# Teaching a Nanobody to Fit a MutS Domain, One Mutation at a Time

The target is a MutS_I domain-containing protein from *Desulfonema magnum*; MutS proteins are best known for recognising mismatched DNA. The sequence used here may be one domain of the full protein.

Target sequence: MLLTVPPFPVKLVTRYNELKQEAPDCVLLMQVGAFMQVMNDDARAVSEITGLKLQMFGDADDPVVLGGFPKSGMDKYVGRLVRAGRSVAIAPPG

The site combines several surfaces. Strand residues F35, F57, L66 and F69 offer greasy and aromatic surface, a loop supplies P7, F8 and P9, and a helix presents K11, L12 and R15, mixing positive charge with a hydrophobic side chain. Exposed backbone at V32, K53, Q55 and G68 offers hydrogen-bonding positions.

The binder is a nanobody, numbered sequentially along its chain rather than by an antibody scheme.

Starting binder sequence: QVQLQESGGGLVQAGGSLRLSCAASGSISDFAPVGWYRQAPGKQREFVAISFFRQTQYAGSVKGRFTISRDNAKNTVYLQMNSLEPEDTAVYYCNVGDYDEDYWGQGTQVTVSA

All structures and binding outcomes here are computed; nothing was measured in the laboratory. Each variant is compared with the parent sequence, meaning the best design so far, and replaces it only if it ranks higher.

## F31K

Binder F31, in CDR1, packs against target P6, F8, P9 and F57. This mutation exchanges its aromatic ring for a flexible, positively charged chain.

The variant ranks lower, so F31 stays. The model finds no reliable placement for K31. A likely reason is that a charged side chain is a poor substitute for an aromatic one on this largely nonpolar surface.

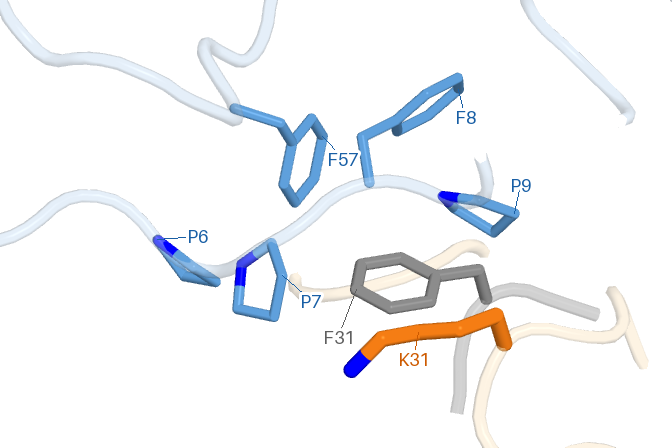
Close-up of F31K near target P6, F8, P9 and F57, with the old side chain in gray, the new one in orange and target residues in blue. Each close-up shows one of several predicted models, with close polar atoms joined by dashes; only those that persist from model to model count as bonds in the text.

## F52W

F52 sits in CDR2, packing on target F35, Q37 and L66, while its backbone hydrogen-bonds to target Q55. Tryptophan keeps the aromatic character but is larger.

The variant is a better predicted binder and becomes the parent sequence. W52 keeps all the old contacts and extends to G67 and G68, although F31 loses its contact with P6. The wider aromatic surface probably helps.

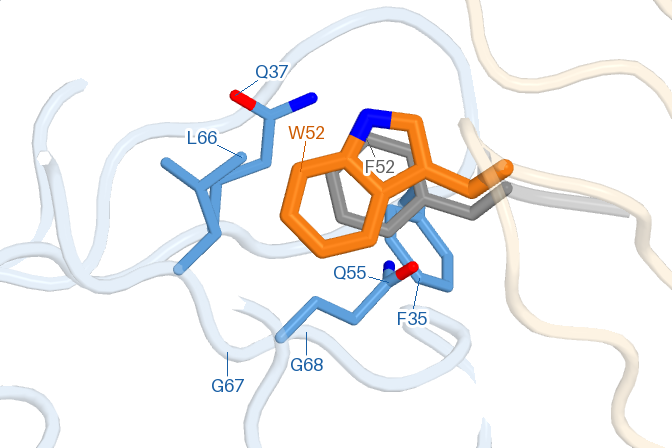
Close-up of F52W beside target F35, Q37, Q55, L66, G67 and G68.

## I50Y

I50, also in CDR2, packs on target F35. The mutation introduces a bulkier aromatic side chain with a polar hydroxyl.

Predicted affinity is far lower, and I50 is retained. Y50 has no dependable modelled position, which may mean that the added size is hard to accommodate here.

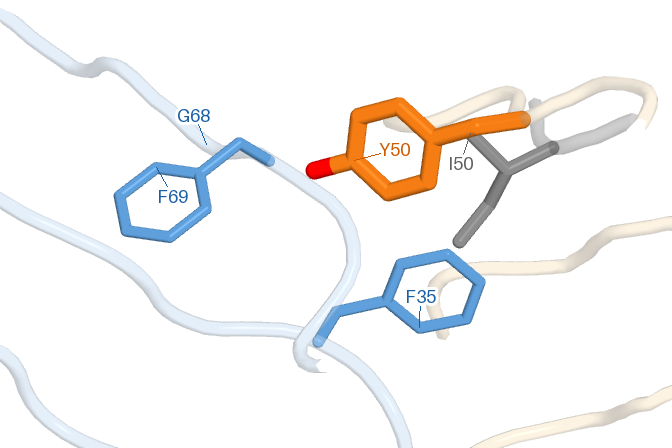
Close-up of I50Y near target F35, G68 and F69.

## P33N and Y99L

Two mutations arrive together. In CDR1, P33 packs on target V32 and F35; in CDR3, Y99 packs on K11 and L12. Asparagine brings a polar side chain to the first position, and leucine a smaller, purely hydrophobic one to the second.

The modelled interface improves greatly, and both mutations are carried forward. The N33 side chain hydrogen-bonds to the backbone of V32 and still packs on F35, while L99 touches K11, L12 and R15. Nearby, F53 gains F8, P9 and L66 as F31 loses F8, P9 and F57. Both new side chains look well matched to their surroundings, but this pair cannot show how the gain divides between them.

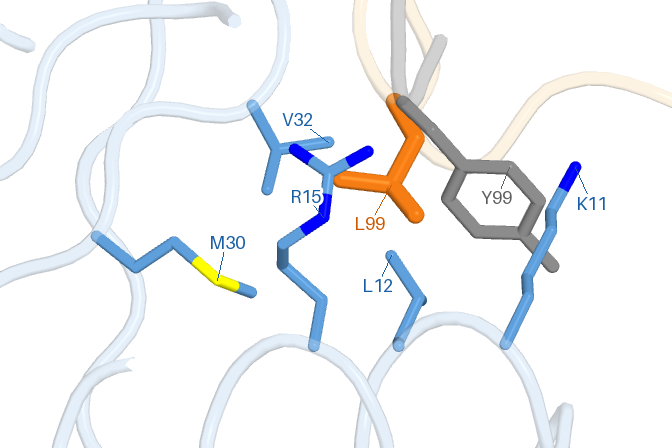
Close-up of Y99L among target K11, L12, R15, M30 and V32.

## N33A and W52F

Here N33, with its hydrogen bond to the V32 backbone and packing on F35, becomes alanine. At the same time W52, which packs on F35, Q37, L66, G67 and G68, returns to phenylalanine.

The variant is predicted to bind far worse, leaving the parent sequence unchanged. A33 makes only faint contact with V32 and F35, and F52 no longer reaches L66, G67 or G68. Elsewhere, binder D100 loses a salt bridge with target R15. Alanine cannot replace asparagine's side-chain hydrogen bond, a plausible part of the loss, but the two mutations are not separated here.

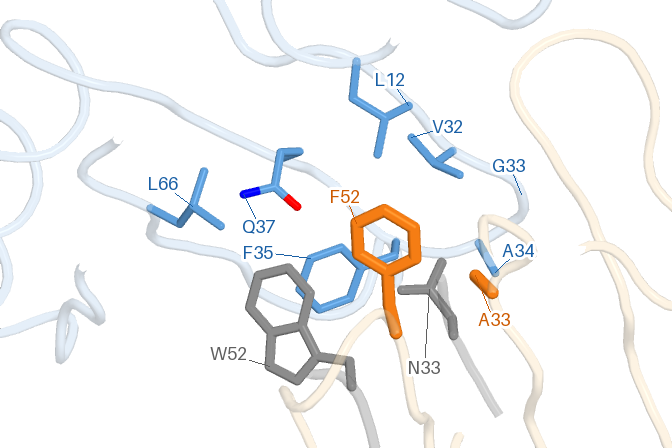
Close-up of W52F and N33A around target L12, V32, G33, A34, F35, Q37 and L66.

## F31V

In the current parent sequence, F31 has no steady contact with the target. Valine is smaller but still hydrophobic.

This variant ranks higher and becomes the parent sequence. V31 packs on K11 and L12, W52 also gains L12, and the binder's Q55 regains a side-chain hydrogen bond to the backbone of target K53. W52 gives up G68 in exchange. A compact hydrophobic side chain may simply suit this spot better than a large ring.

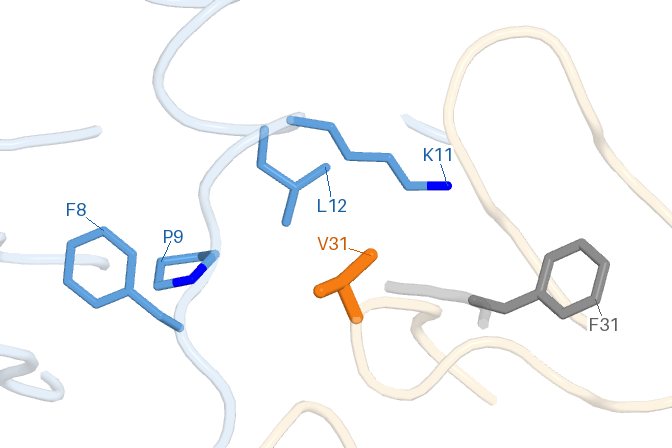
Close-up of F31V near target F8, P9, K11 and L12, with the old binder laid onto the new pose.

## V31W and L99T

V31 packs on target K11 and L12, and L99 packs on K11, L12 and R15. The paired mutations put a large aromatic at the first position and a small, more polar side chain at the second.

The modelled interface deteriorates, so neither mutation is kept. W31 moves onto P7, P9 and L12, while T99 makes only light contact with its surroundings. The salt bridge between binder D98 and target K11 also disappears. Threonine's reduced hydrophobic surface may contribute, though W31's share is unknown.

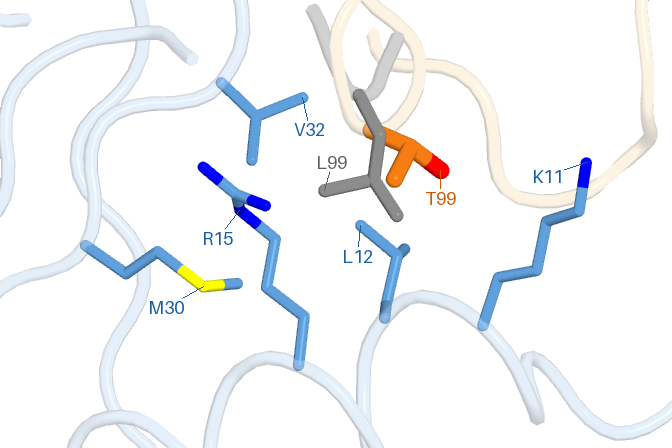
Close-up of L99T near target K11, L12, R15, M30 and V32.

## D30E

D30, in CDR1, packs on target P7. Glutamate retains the negative charge on a slightly longer chain.

Predicted affinity is about the same, and D30 stays. E30 also packs on P7, in keeping with such a conservative exchange.

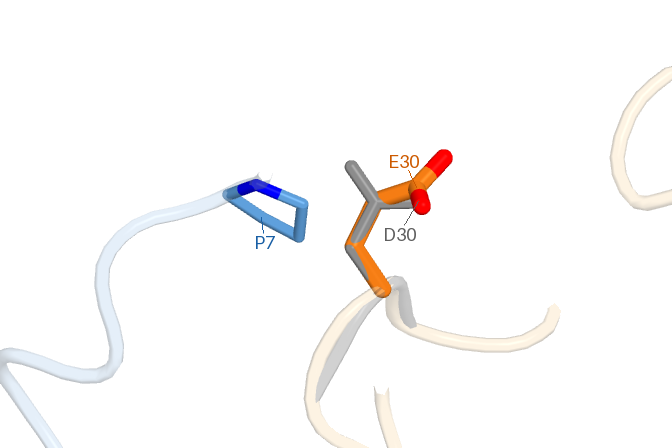
Close-up of D30E beside target P7.

## F53L and R54N

F53 packs on target P9, L12, F57 and L66. Its neighbor R54 uses its backbone to hydrogen-bond with target Q55. This variant changes them to leucine and asparagine.

It ranks level with the parent sequence, which remains in place. L53 keeps P9 and F57 but loses L12 and L66; N54 preserves the backbone hydrogen bond, and V31 gains P9. Leucine's hydrophobic character may soften the loss of the ring, although the pair hides any opposing effects.

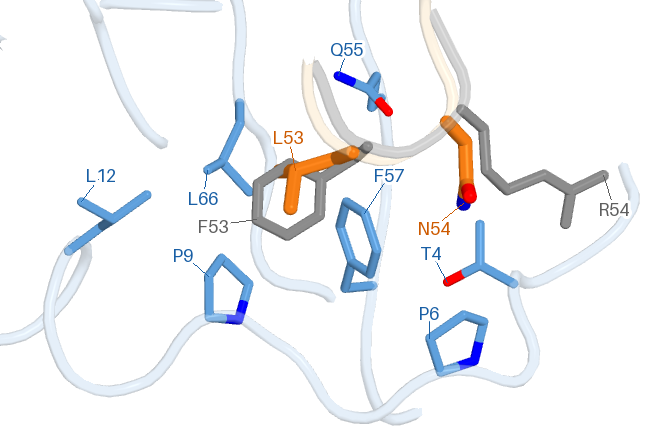
Close-up of F53L and R54N near target T4, P6, P9, L12, Q55, F57 and L66.

## D30G

Position 30 is tested again, this time by removing the side chain that packs on P7.

The prediction is essentially unchanged, and D30 is retained. G30 only grazes P7, suggesting that the aspartate side chain contributes little.

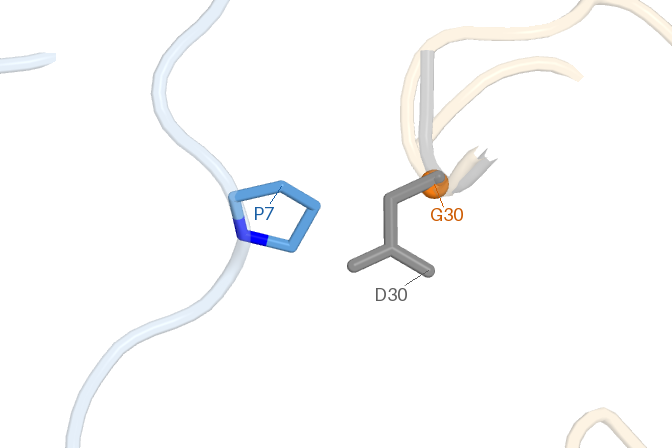
Close-up of D30G beside target P7.

## N95M

N95, in CDR3, makes only slight contact with target A34. Methionine replaces its polar side chain with a longer hydrophobic one.

This is a poorer predicted binder, so N95 stays. M95 lightly touches G33 and A34, while three contacts vanish elsewhere: V31 with K11, D98's salt bridge with K11, and D100's hydrogen bond to the G94 backbone. The local contacts do not explain the drop; these wider losses accompany it without proving its cause.

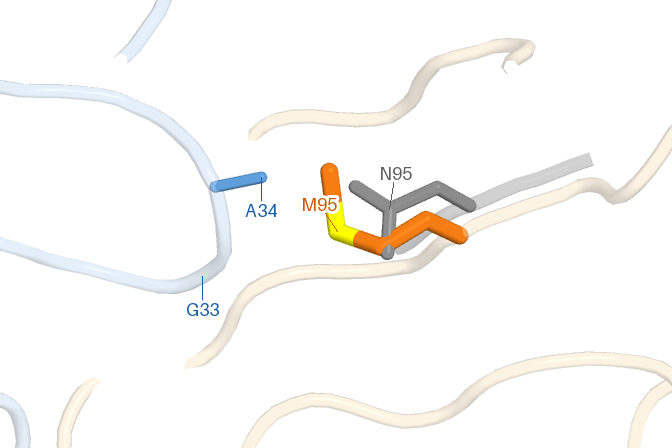
Close-up of N95M near target G33 and A34.

## N33I

N33 hydrogen-bonds through its side chain to the backbone of V32 and packs on F35. Isoleucine offers more hydrophobic surface but no side-chain hydrogen bond.

Predicted affinity falls sharply, and N33 is kept. I33 does pack on both V32 and F35, so hydrophobic contact alone appears insufficient. The missing hydrogen bond is a reasonable explanation, alongside lost contacts from V31 to K11 and W52 to L12.

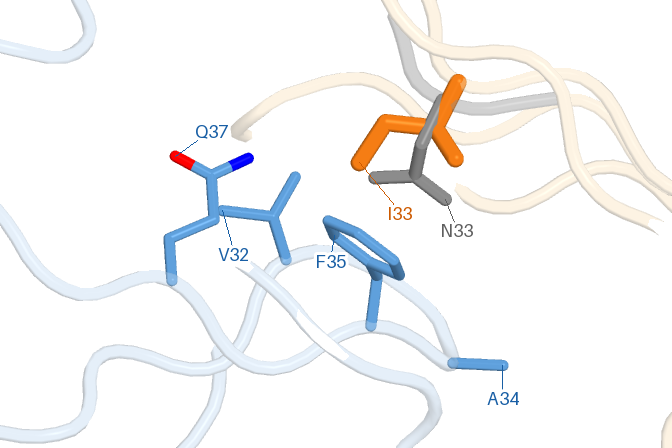
Close-up of N33I near target V32, A34, F35 and Q37.

## W52F

W52 now packs on L12, F35, Q37, L66 and G67, with a backbone hydrogen bond to target Q55. This variant tests phenylalanine at that position alone.

It is predicted to bind worse, and tryptophan remains. F52 holds most of the contacts, including the hydrogen bond, and adds G68, but it loses L12. The smaller aromatic surface is a likely factor.

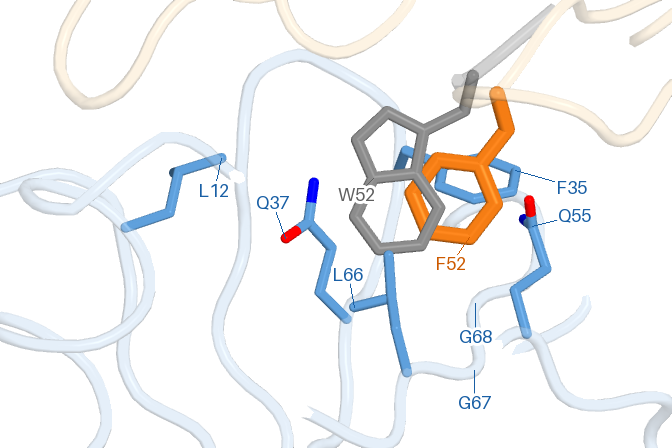
Close-up of W52F near target L12, F35, Q37, Q55, L66, G67 and G68.

## D30S

D30, still packed on P7, is exchanged for a small, uncharged polar residue.

The variant comes out about even, leaving D30 in the parent sequence. S30 makes no steady contact with the target, so the P7 contact again seems to matter little.

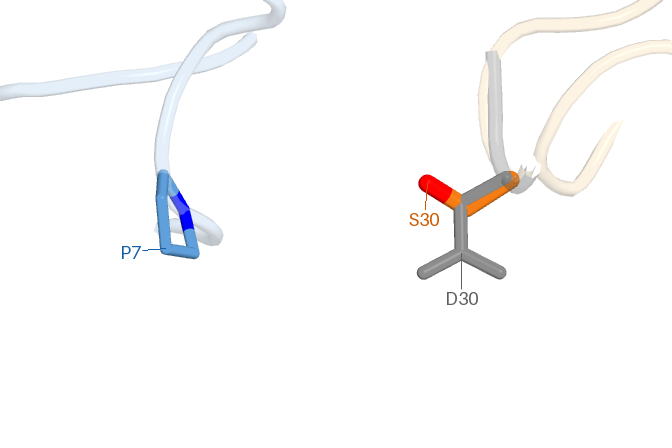
Close-up of D30S beside target P7.

## D100N

D100, in CDR3, forms a salt bridge with target R15, and its side chain hydrogen-bonds to the backbone of G94. Asparagine is similar in size but uncharged.

Predicted affinity barely shifts, and D100 stays. N100 keeps the G94 hydrogen bond without the salt bridge, suggesting that the charge pairing adds little here.

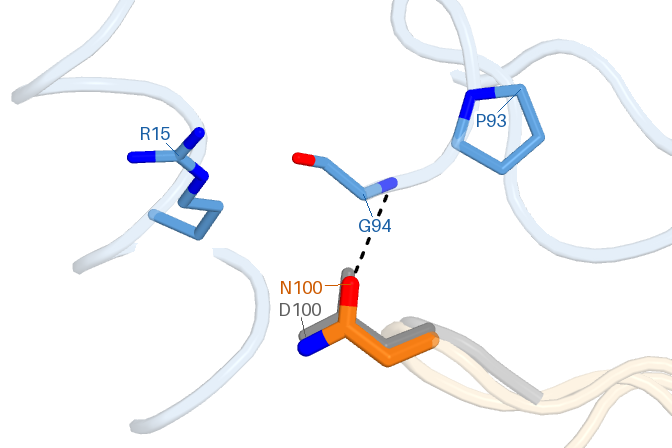
Close-up of D100N near target R15, P93 and G94.

## L99P

L99 packs on K11, L12 and R15. Proline is also nonpolar, but its ring makes the backbone more rigid.

The variant ranks lower, so leucine is retained. P99 touches K11, L12 and V32, and its backbone hydrogen-bonds to R15. Yet V31 loses K11, and D100 trades its G94 hydrogen bond for a salt bridge with K11. Proline's rigidity may disturb the loop.

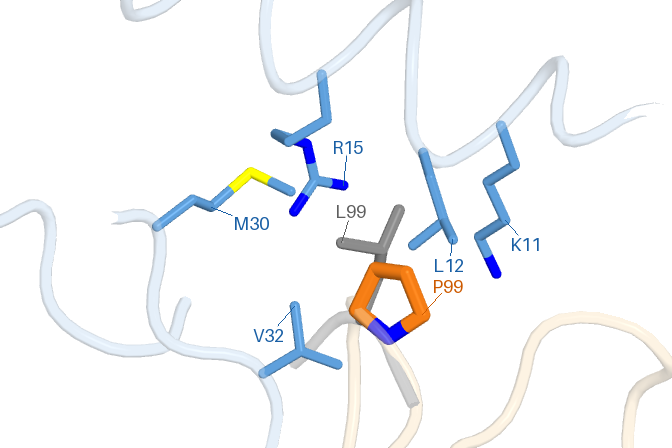
Close-up of L99P near target K11, L12, R15, M30 and V32.

## D98E and L99Q

D98 forms a salt bridge with target K11, beside L99 and its packing on K11, L12 and R15. The mutations lengthen the acidic side chain and make position 99 polar.

The result is a poorer predicted binder, and neither change is adopted. E98 loses the salt bridge, Q99 makes only weak contacts, and V31 lets go of K11 and L12 while gaining P9. Polar glutamine is probably less suited to packing than leucine, but the separate effects remain unresolved.

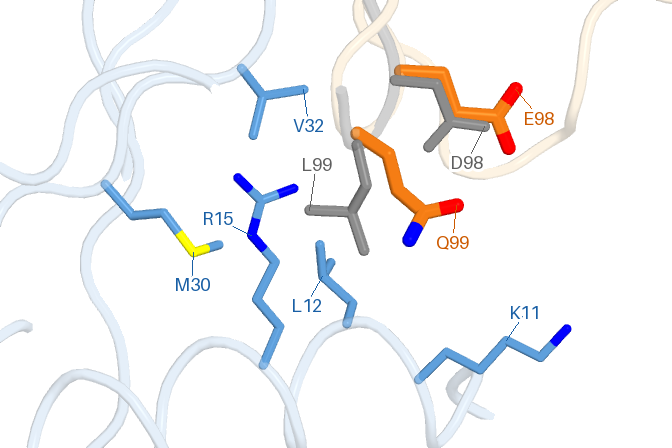
Close-up of L99Q and D98E near target K11, L12, R15, M30 and V32.

## W52Y and R54G

W52 packs broadly over L12, F35, Q37, L66 and G67, while R54 contributes a backbone hydrogen bond to target Q55. Tyrosine and glycine replace them together.

The modelled interface deteriorates severely, and both original residues stay. Y52 packs only on F35 and L66, and G54 has no steady contact. The binder's Q55 also loses its hydrogen bonds to K53 and target Q55. Tyrosine's smaller aromatic surface may contribute, but the pair does not isolate it.

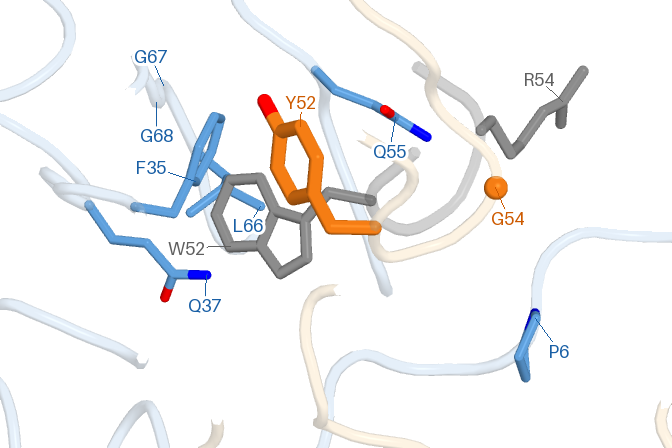
Close-up of W52Y and R54G near target P6, F35, Q37, Q55, L66, G67 and G68.

## F53P

F53 packs on P9, L12, F57 and L66. Proline removes the aromatic ring and stiffens the backbone.

The variant is predicted to bind far worse, so F53 remains. P53 packs only on F8, and neighboring W52 loses both L12 and its backbone hydrogen bond to Q55. Losing the large aromatic surface is a likely part of the penalty.

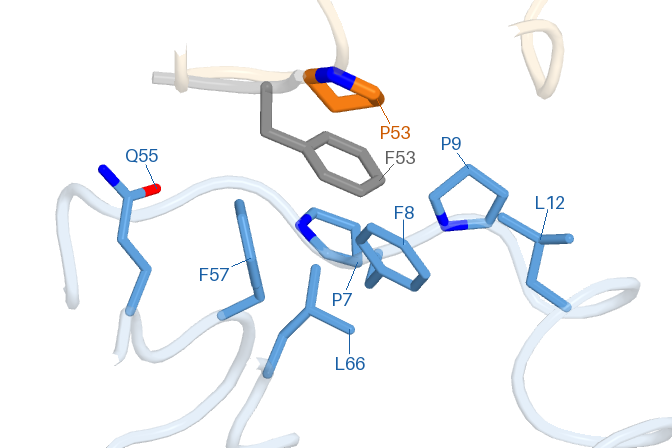
Close-up of F53P near target P7, F8, P9, L12, Q55, F57 and L66.

## The best design

The best design is the parent sequence established by F31V. It carries F31V, P33N, F52W and Y99L, and is predicted to bind far better than the starting binder.

Final binder sequence: QVQLQESGGGLVQAGGSLRLSCAASGSISDVANVGWYRQAPGKQREFVAISWFRQTQYAGSVKGRFTISRDNAKNTVYLQMNSLEPEDTAVYYCNVGDLDEDYWGQGTQVTVSA

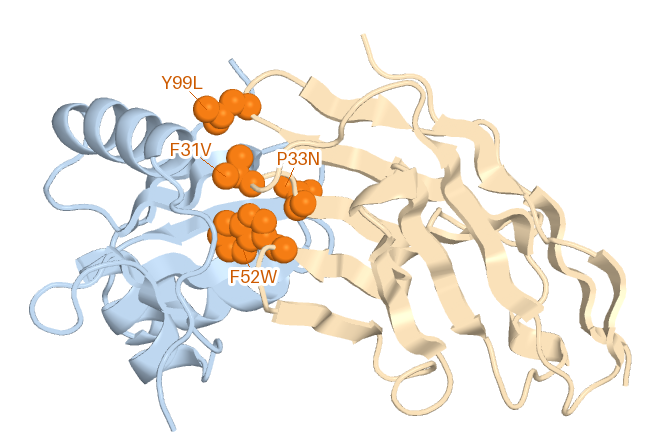
The whole final complex, with the target in pale blue, the binder in pale orange and the side chains that differ from the start as orange spheres.

## What this target wants from a binder

The predictions favor a broad aromatic anchor in CDR2. Tryptophan at position 52 outranks phenylalanine in both direct comparisons, spreading over F35, Q37, L66 and G67; tyrosine fares badly, though only alongside R54G. Position 53 favors phenylalanine over proline, while leucine appears tolerable when paired with R54N. Position 50 favors isoleucine against F35, with tyrosine strongly disfavored.

In CDR1, position 33 calls for a side chain that can both hydrogen-bond to the V32 backbone and pack on F35. Asparagine does this; isoleucine alone is much worse, and alanine also fails in a pair. Position 31 favors compact, hydrophobic valine near K11 and L12. Lysine ranks lower in the original context, and tryptophan does so only in combination.

In CDR3, leucine at position 99 suits the K11, L12 and R15 surface. Proline alone ranks lower, as do threonine and glutamine in pairs. Keeping N95 is favored over methionine, for reasons the contacts leave unclear.

Not every contact deserves equal protection. Position 30 tolerates glutamate, glycine and serine, and D100 can lose its charge while keeping its hydrogen bond to G94. The predictions therefore favor preserving the aromatic CDR2 surface, the N33 hydrogen bond and the hydrophobic contacts near the helix, while avoiding bulk at position 50, proline at 53 or 99, and the loss of polar function at 33.